Designing an antibody Fv against holo-[acyl-carrier-protein] synthase

The site on this synthase, from a Deltaproteobacteria bacterium, posed a mixed chemical problem. Leucines and phenylalanines on its helices lay among charged side chains, with a small loop nearby, so a binder had to cover greasy surface while accommodating the charges around it. All structures and binding outcomes here were computed from models of the complex, not measured.

Target sequence: MILGIGVDLVEVARLGRALDRFGEKLLSRLFHGSEAAHCGNRRDRAECLAGIFAAKEAFLKALGTGLAQGVKWLDMEVIWNKDNSPHLRVGGRAREIMTGLGAGDSLVSISHDGGFALAMVLLQSRQERGPAHGKSPEARSPGLFTTGG

Starting Fv: VH: DVQLQESGPSLVKPSQTLSLTCSVTGDPMAGTIWSWIRKFPGNRLEYMGFVDFLGRTNYNPSLKSRISITRDTSKNQYYLDLNSVTTEDTATYYCANLEDGYWGQGTLVTVSA VL: DIVLTQSPATLSVTPGNSVSLSCRASQSIEYILHWYQQKSHESPRLLIKYTTTLLSGIPSRFSGSGSGTDFTLSINSVETEDFGMYFCQQHYRYPLTFGGGTKLEIK

Backbone model:
Amino acid sequence: MILGIGVDLVEVARLGRALDRFGEKLLSRLFHGSEAAHCGNRRDRAECLAGIFAAKEAFLKALGTGLAQGVKWLDMEVIWNKDNSPHLRVGGRAREIMTGLGAGDSLVSISHDGGFALAMVLLQSRQERGPAHGKSPEARSPGLFTTGG
Amino acid sequence: DVQLQESGPSLVKPSQTLSLTCSVTGDPMAGTIWSWIRKFPGNRLEYMGFVDFLGRTNYNPSLKSRISITRDTSKNQYYLDLNSVTTEDTATYYCANLEDGYWGQGTLVTVSA
Amino acid sequence: DIVLTQSPATLSVTPGNSVSLSCRASQSIEYILHWYQQKSHESPRLLIKYTTTLLSGIPSRFSGSGSGTDFTLSINSVETEDFGMYFCQQHYRYPLTFGGGTKLEIK
Repeated sequence: MILGIGVDLVEVARLGRALDRFGEKLLSRLFHGSEAAHCGNRRDRAECLAGIFAAKEAFLKALGTGLAQGVKWLDMEVIWNKDNSPHLRVGGRAREIMTGLGAGDSLVSISHDGGFALAMVLLQSRQERGPAHGKSPEARSPGLFTTGG
Repeated sequence: DVQLQESGPSLVKPSQTLSLTCSVTGDPMAGTIWSWIRKFPGNRLEYMGFVDFLGRTNYNPSLKSRISITRDTSKNQYYLDLNSVTTEDTATYYCANLEDGYWGQGTLVTVSA
Repeated sequence: DIVLTQSPATLSVTPGNSVSLSCRASQSIEYILHWYQQKSHESPRLLIKYTTTLLSGIPSRFSGSGSGTDFTLSINSVETEDFGMYFCQQHYRYPLTFGGGTKLEIK
């Protein structure tokens, strides 16, 4: 059963300018060292990081919390399989909320085009392994973000 | 060490726009969220809204038609505009990074004719 | 909006005694509650995050407890520097909200 879906679109240049201005302090708040290392110092570093950031935003939308309820950016880590497909590792408070919703692992896809990064995240219910356990999780109110004005 | 400082007028007339500046100094944080909070006479605190590192905003619905929070990242400054003020907007205004617990000293703004 | 109700509004205590301050939420906020101290003419100072986590530099005589809707800030053996206002704040849902405060004063 699908418990949540999120999609996010990130303008690469906008994220790139923020990273350039605030440097390592912003980088370390948003990304794990593994994520920063994956993107390296490539010419497309901002594009790579924008895809990861979009995945984290999409996850927050799928979870329904935003950064409320104690959820943090570093609760989310994009891990790359050998075939270069993304996998989302979730820990901390975000994992607690996922477990409370009855969610298993999340699914993630990332794409880039036209100066944007796009990500989609699905939360699926855990597969039953024994006697059925009753309840679907309650819907949660999302955290609210608006674009700057 | 990070320091936040509010600045702006201490007296604003009814129906005008209250405009404040938050200056961030010291070891400027790449903080993800920068908030405005006010404290009314009688010690009631109210969350007004935030602006994030990408310039996106969240506003308390009680203020949404009157409030604007913006930033100038080249100056390491964030701004509050509150339109159409009344005497009920008399309060001490704080800028803050709530995640790390940094607050400005606060600035008292009195709205009176 | 999530309403936080603090009680008592004023608490008078002789230094050396212990006190407990109550914060009640209008709906469950799990453990996503923070405590602040504010002395006269000062900014709020964050004491405790997430119900129980004491910030660095905060004396160990401060502690927090509770969950769901009922939360307590405890001060063991109150010292003269502890007098002032205490506020609870939830970060469970926007808009963020604060309690009305408890004034801790010398008896």

H: and L: mark the binder's heavy and light chains, numbered sequentially along each, and unprefixed residues belong to the target.

The first mutant was H:Thr32Ile + H:Gly101Asp. In CDR-H1, H:Thr32 had grazed Leu30 and Trp73, while H:Gly101 in CDR-H3 had no lasting contact. The pair was predicted to strengthen binding and became the running best. H:Ile32 packed against Arg29 and Leu30, H:Asp101 made no steady contact, and H:Arg56 gained a salt bridge to Asp8. A larger nonpolar side chain plausibly suited the helix, though neither swap was tested alone.

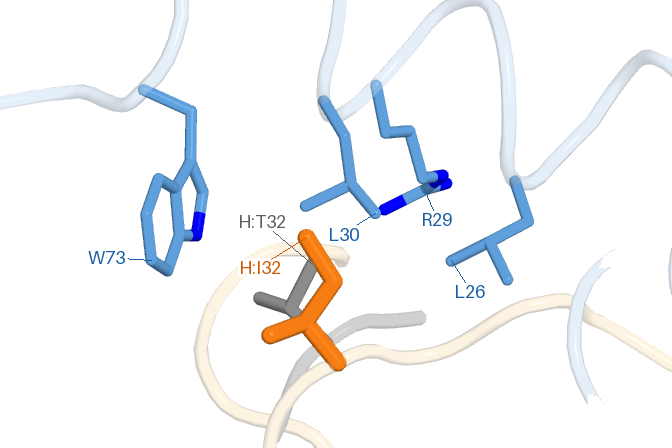
H:Thr32Ile beside Arg29 and Leu30, with the old side chain gray, the new one orange and target residues blue. Dashes in these pictures mark polar contacts in a single prediction; only those that persist from model to model count as bonds in the text.

In H:Ala30Asp + H:Phe53Tyr + H:Gly55Ala, the CDR-H2 residue H:Phe53 had rested on Leu15, Ala18, Leu26, Leu30 and the target's own Phe53. H:Ala30 had brushed Arg29, and H:Gly55 had no partner. Binding was expected to fall far below the running best. H:Tyr53 kept only Leu26, and the other new residues found no partners. A hydroxyl may have been costly in such greasy surroundings.

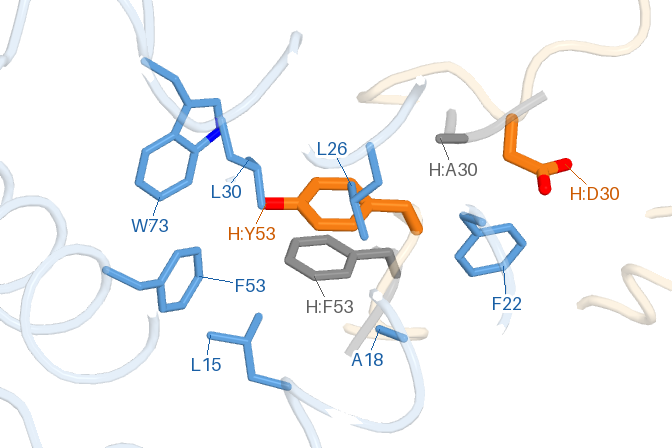
H:Phe53Tyr and H:Ala30Asp with Leu15, Leu26, Leu30 and Phe53.

H:Asp27Pro + H:Met29Lys + L:Ile32Tyr replaced a salt bridge to Lys25, light contacts with Phe22, Lys25 and Arg29, and packing on Gln69, respectively. This mutant performed worse in the model. L:Tyr32 hydrogen-bonded to the Gln69 backbone and Arg93, but L:Tyr31 lost its packing on Arg93. H:Pro27 lost Lys25, and H:Lys29 only grazed Phe22. Trading an acid for a base near a positively charged helix may have outweighed the new bonds.

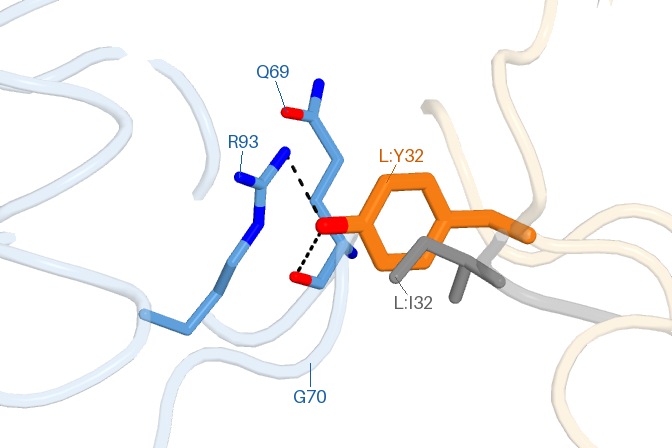
L:Ile32Tyr with Gln69, Gly70 and Arg93.

H:Asp27Gln + H:Ile33Leu + H:Trp34Ile altered the Lys25 salt bridge, a faint contact with Leu67 and a tryptophan with no target contact. The prediction was a gain in affinity, making this the running best. H:Gln27 merely brushed Lys25, and neither H:Leu33 nor H:Ile34 engaged the target. The contacts did not explain the gain, which might have come from a change in how CDR-H1 sat.

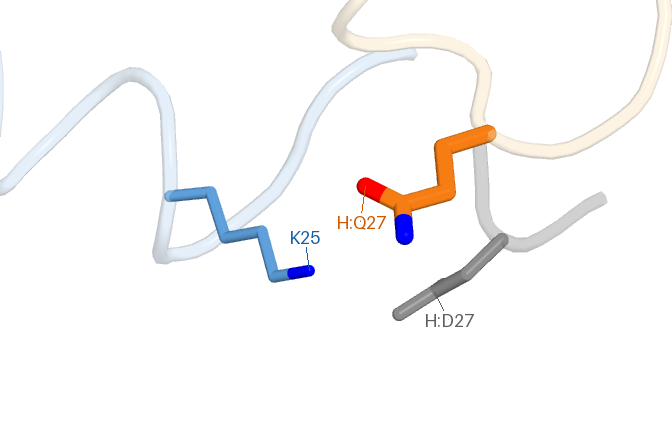
H:Asp27Gln next to Lys25.

Next came H:Ile32Met + H:Leu33Lys. H:Ile32 by now lay against Phe22 and Arg29, and H:Leu33 had no partner. Predicted engagement faded. H:Met32 only skimmed Arg29, and H:Lys33 skimmed Leu67. L:Tyr31 gained a hydrogen bond to Glu96, but H:Arg56 lost its links to Asp8 and Leu9. Flexible methionine may have packed less snugly than branched isoleucine.

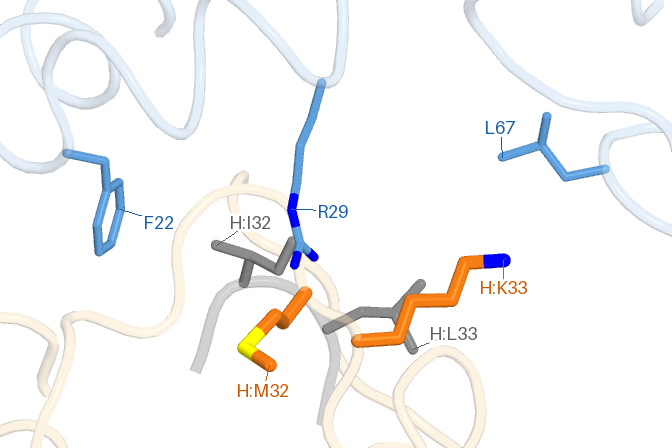
H:Ile32Met and H:Leu33Lys with Phe22, Arg29 and Leu67.

In H:Gln27Asp + H:Asp52Asn + L:Leu55Glu, the glutamine had grazed Lys25, H:Asp52 had sat near the like-charged Glu57, and L:Leu55 in CDR-L2 had no contact. The mutant was modelled as a stronger hit and became the running best. H:Asp27 restored the Lys25 salt bridge, and H:Ile32 added packing on Leu26. Neither H:Asn52 nor L:Glu55 made steady contact, but the amide removed the repulsion with Glu57. Better charge matching was a likely reason, though the swaps were not separated.

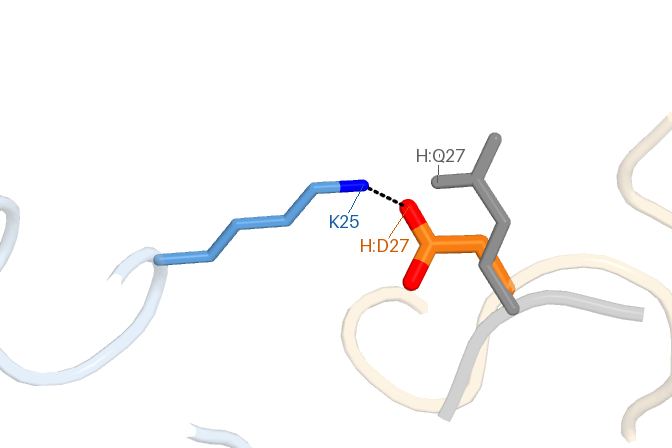
H:Gln27Asp next to Lys25.

H:Phe53Tyr + H:Leu54Phe + L:Tyr31Lys changed residues that had packed, respectively, on Leu26, Leu30 and Phe53, on Arg14, Leu15 and Phe53, and on Arg93. Predicted binding weakened sharply. H:Tyr53 shifted to Ala18 and Phe22, while H:Phe54 took over Leu30 and kept the backbone hydrogen bond to Arg14. H:Ile32 lost Phe22 and Arg29, and L:Lys31 found no partner. The bulkier pair seemed to have disturbed the hydrophobic packing.

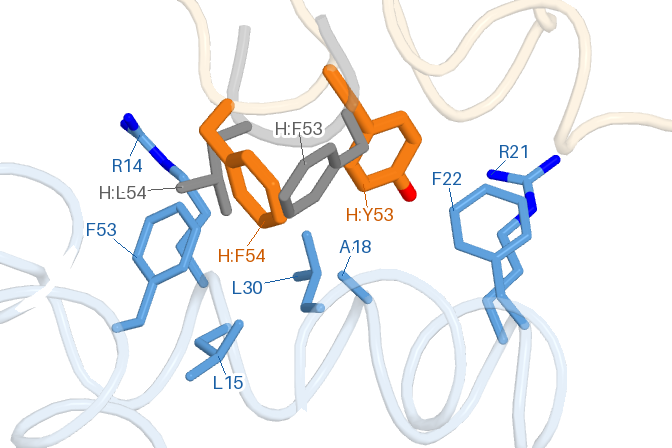
H:Leu54Phe and H:Phe53Tyr with Arg14, Leu15, Phe22, Leu30 and Phe53.

Before H:Arg56Lys + L:Tyr31Arg + L:Ile32Ala, H:Arg56 had bridged Asp8 and Glu57 and hydrogen-bonded to the Leu9 backbone, while the CDR-L1 pair had packed on Arg93 and Gln69. Binding was expected to decrease. H:Lys56 held only Asp8, L:Arg31 had no partner, L:Ala32 hardly reached Gln69, and L:His91 lost its packing on Ala68. Lysine probably could not span the partners of arginine's broad guanidinium group, though the light-chain losses could also have mattered.

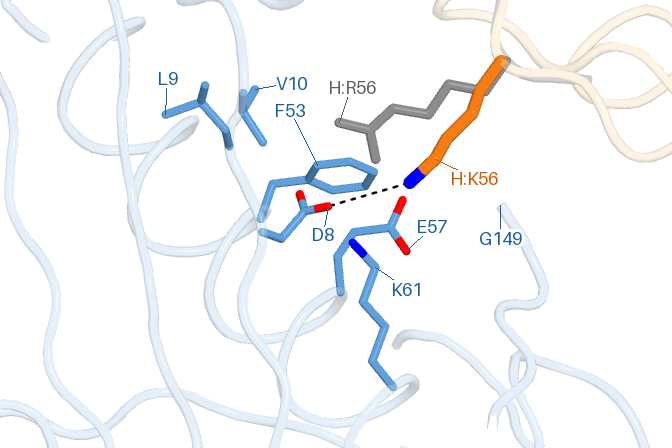
H:Arg56Lys with Asp8, Leu9 and Glu57.

H:Asp27Asn + H:Phe53Ile + L:Tyr92Phe involved the Lys25 salt bridge, the ring on Leu26, Leu30 and Phe53, and CDR-L3 packing on Gln69. The mutant performed far worse in the prediction. L:Phe92 kept Gln69 and added a backbone hydrogen bond, but H:Asn27 only grazed Lys25, and H:Ile53 moved to Ala18 and Phe22. Since an earlier improvement had survived losing that salt bridge, the missing ring was the likelier cause.

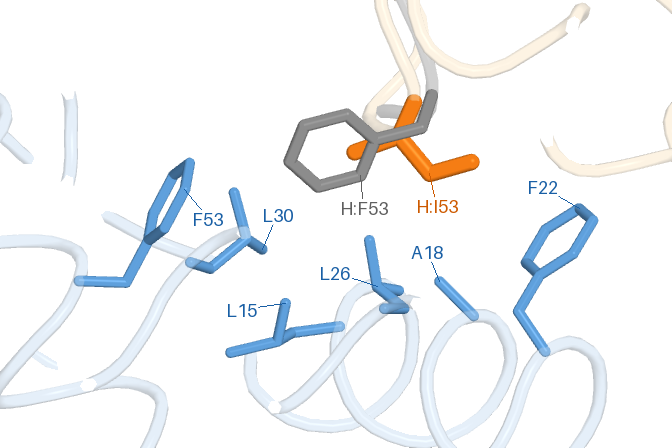
H:Phe53Ile with Ala18, Phe22, Leu26, Leu30 and Phe53.

H:Phe53Tyr + L:Tyr92Gly + L:Arg93Phe changed the same ring, the tyrosine on Gln69 and an arginine that had brushed Ala68. A large loss of affinity was predicted. H:Tyr53 kept the old partners and added Phe22, while L:Gly92 and L:Phe93 only skimmed Ala68 and Gln69. Lost loop packing or a buried hydroxyl could have been responsible.

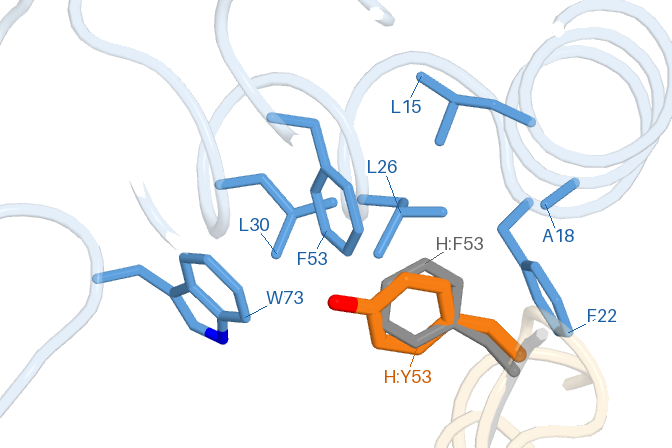
H:Phe53Tyr with Phe22, Leu26, Leu30 and Phe53.

H:Ile32Thr + H:Leu33Ile + H:Ile34Trp restored the starting residues at these positions, of which only H:Ile32 had been touching the target, at Phe22, Leu26 and Arg29. Modelled engagement declined. H:Thr32 kept just Arg29, and H:Ile33 brushed Leu67. H:Pro28 lost Phe22 and H:Met29 lost Lys25 and Leu26, although H:Ala30 and H:Phe53 gained packing. This suggested that the three residues together helped seat CDR-H1 on the helix.

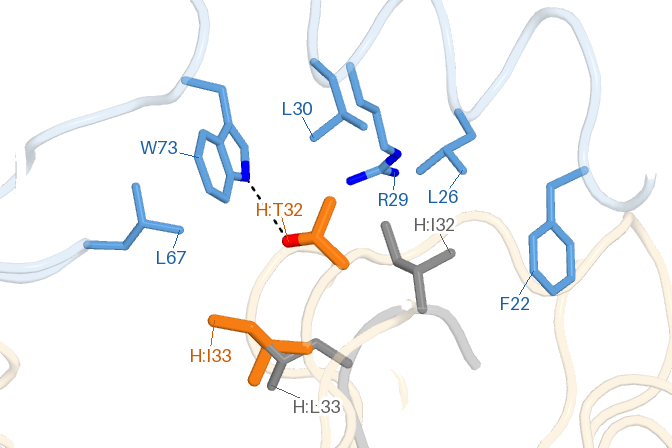
H:Ile32Thr and H:Leu33Ile with Phe22, Leu26, Arg29 and Leu67.

In L:Ile32Leu + L:Arg93Asn + L:Tyr94Trp, the isoleucine had packed on Gln69, the arginine had grazed Ala68, and the tyrosine had rested on Ala68. The mutant was a weaker predicted hit. L:Leu32 kept Gln69 and L:Asn93 hydrogen-bonded to it, but L:Trp94 left Ala68 for Leu144 and Thr146 near the target's C-terminus. That possibly flexible tail may have been a poor substitute for the loop.

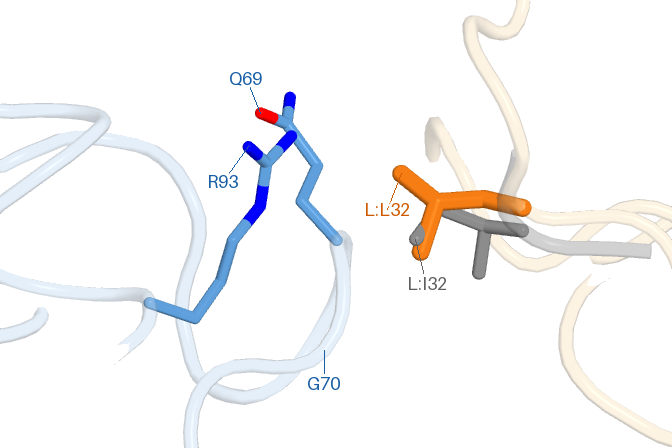
L:Ile32Leu with Gln69, Gly70 and Arg93.

H:Phe53Trp + L:Tyr92Leu replaced the rings on the Leu26, Leu30 and Phe53 patch and on Gln69. The model indicated much weaker binding. H:Trp53 kept its partners and added Leu15 and Ala18, and L:Leu92 still held Gln69. However, H:Ile32 lost Phe22 and H:Leu54 lost Leu15. The indole may have crowded its neighbors, though the contacts only partly explained so large a drop.

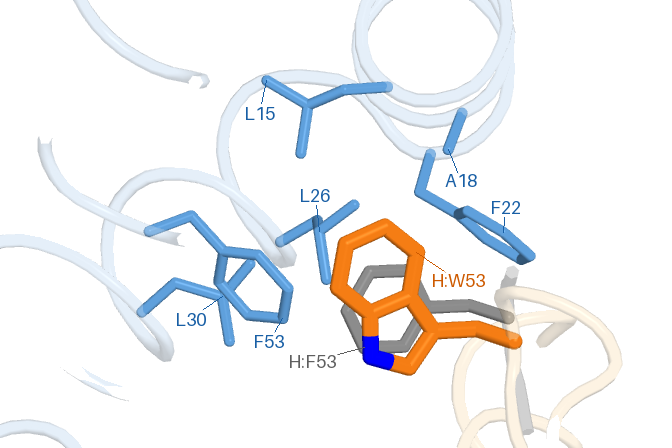
H:Phe53Trp with Leu15, Ala18, Leu26, Leu30 and Phe53.

H:Pro28Leu + H:Arg56Phe changed a proline on Phe22 and the arginine linking Asp8, Leu9 and Glu57. Binding was expected to drop below the running best. H:Leu28 still packed on Phe22, but H:Phe56 made no steady contact and H:Ile32 lost Leu26. The likely cost was leaving the acids without a positive partner.

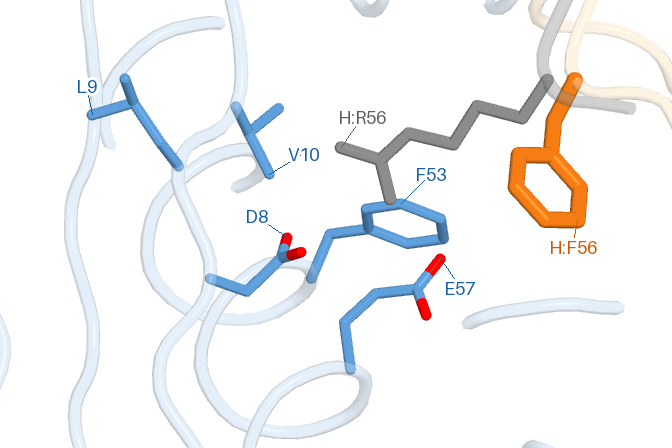
H:Arg56Phe with Asp8, Leu9 and Glu57.

H:Asp100Leu + L:Tyr94Arg replaced the CDR-H3 salt bridge to Arg29 and the packing on Ala68. This mutant performed worse in the model. H:Leu100 found no partner, and L:Arg94 only grazed Thr65, Gly66 and Leu67. H:Ile32 also lost Phe22, and H:Arg71 came close to the like-charged Arg21. Either lost anchor could have accounted for the decline.

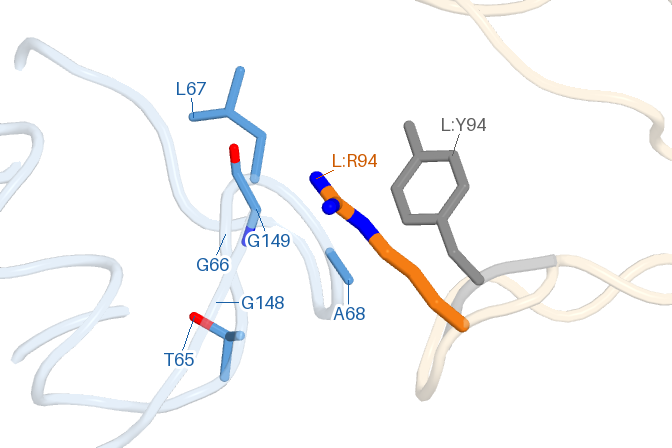
L:Tyr94Arg with Thr65, Gly66, Leu67 and Ala68.

The best design overall came from the sixth mutant and carried H:Thr32Ile + H:Ile33Leu + H:Trp34Ile + H:Asp52Asn + H:Gly101Asp + L:Leu55Glu, with H:Asp27 back in place. It was predicted to bind far better than the start, with a confidently modelled interface.

Final Fv: VH: DVQLQESGPSLVKPSQTLSLTCSVTGDPMAGILISWIRKFPGNRLEYMGFVNFLGRTNYNPSLKSRISITRDTSKNQYYLDLNSVTTEDTATYYCANLEDDYWGQGTLVTVSA VL: DIVLTQSPATLSVTPGNSVSLSCRASQSIEYILHWYQQKSHESPRLLIKYTTTLESGIPSRFSGSGSGTDFTLSINSVETEDFGMYFCQQHYRYPLTFGGGTKLEIK

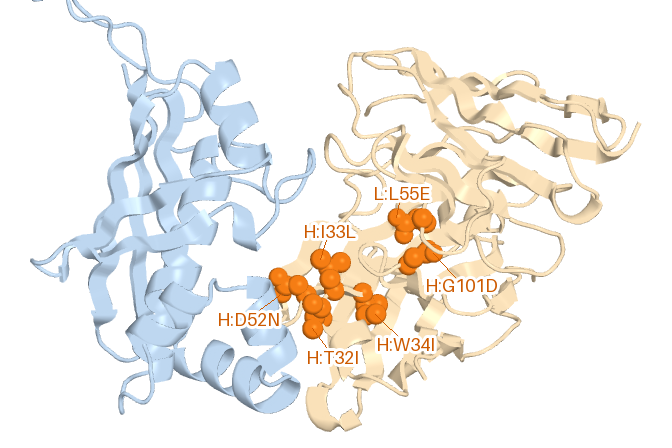
The final complex, with the target pale blue, the binder pale orange and side chains that differ from the start as orange spheres.

The predictions favored a hydrophobic center with matched charges around it. H:Phe53 covered Leu26, Leu30 and Phe53, and every mutant placing tyrosine, isoleucine or tryptophan there fared far worse, although each carried other swaps. H:Leu54 lay on Arg14 and Leu15, while nonpolar H:Pro28, H:Met29 and branched H:Ile32 covered the helix around Phe22. At the rim, the models preferred arginine at H:56 for Asp8 and Glu57, neutral H:Asn52 nearby, and acids facing the bases: H:Asp100 for Arg29, L:Glu30 for Arg93 and, less critically, H:Asp27 for Lys25. The light chain held Ala68 and Gln69 through L:Ile32, L:His91, L:Tyr92 and L:Tyr94, with L:Tyr31 on Arg93. The predictions argued against resizing the central ring or making it polar, adding positive charge to CDR-H1 or at L:31, and giving up established packing for extra contacts elsewhere.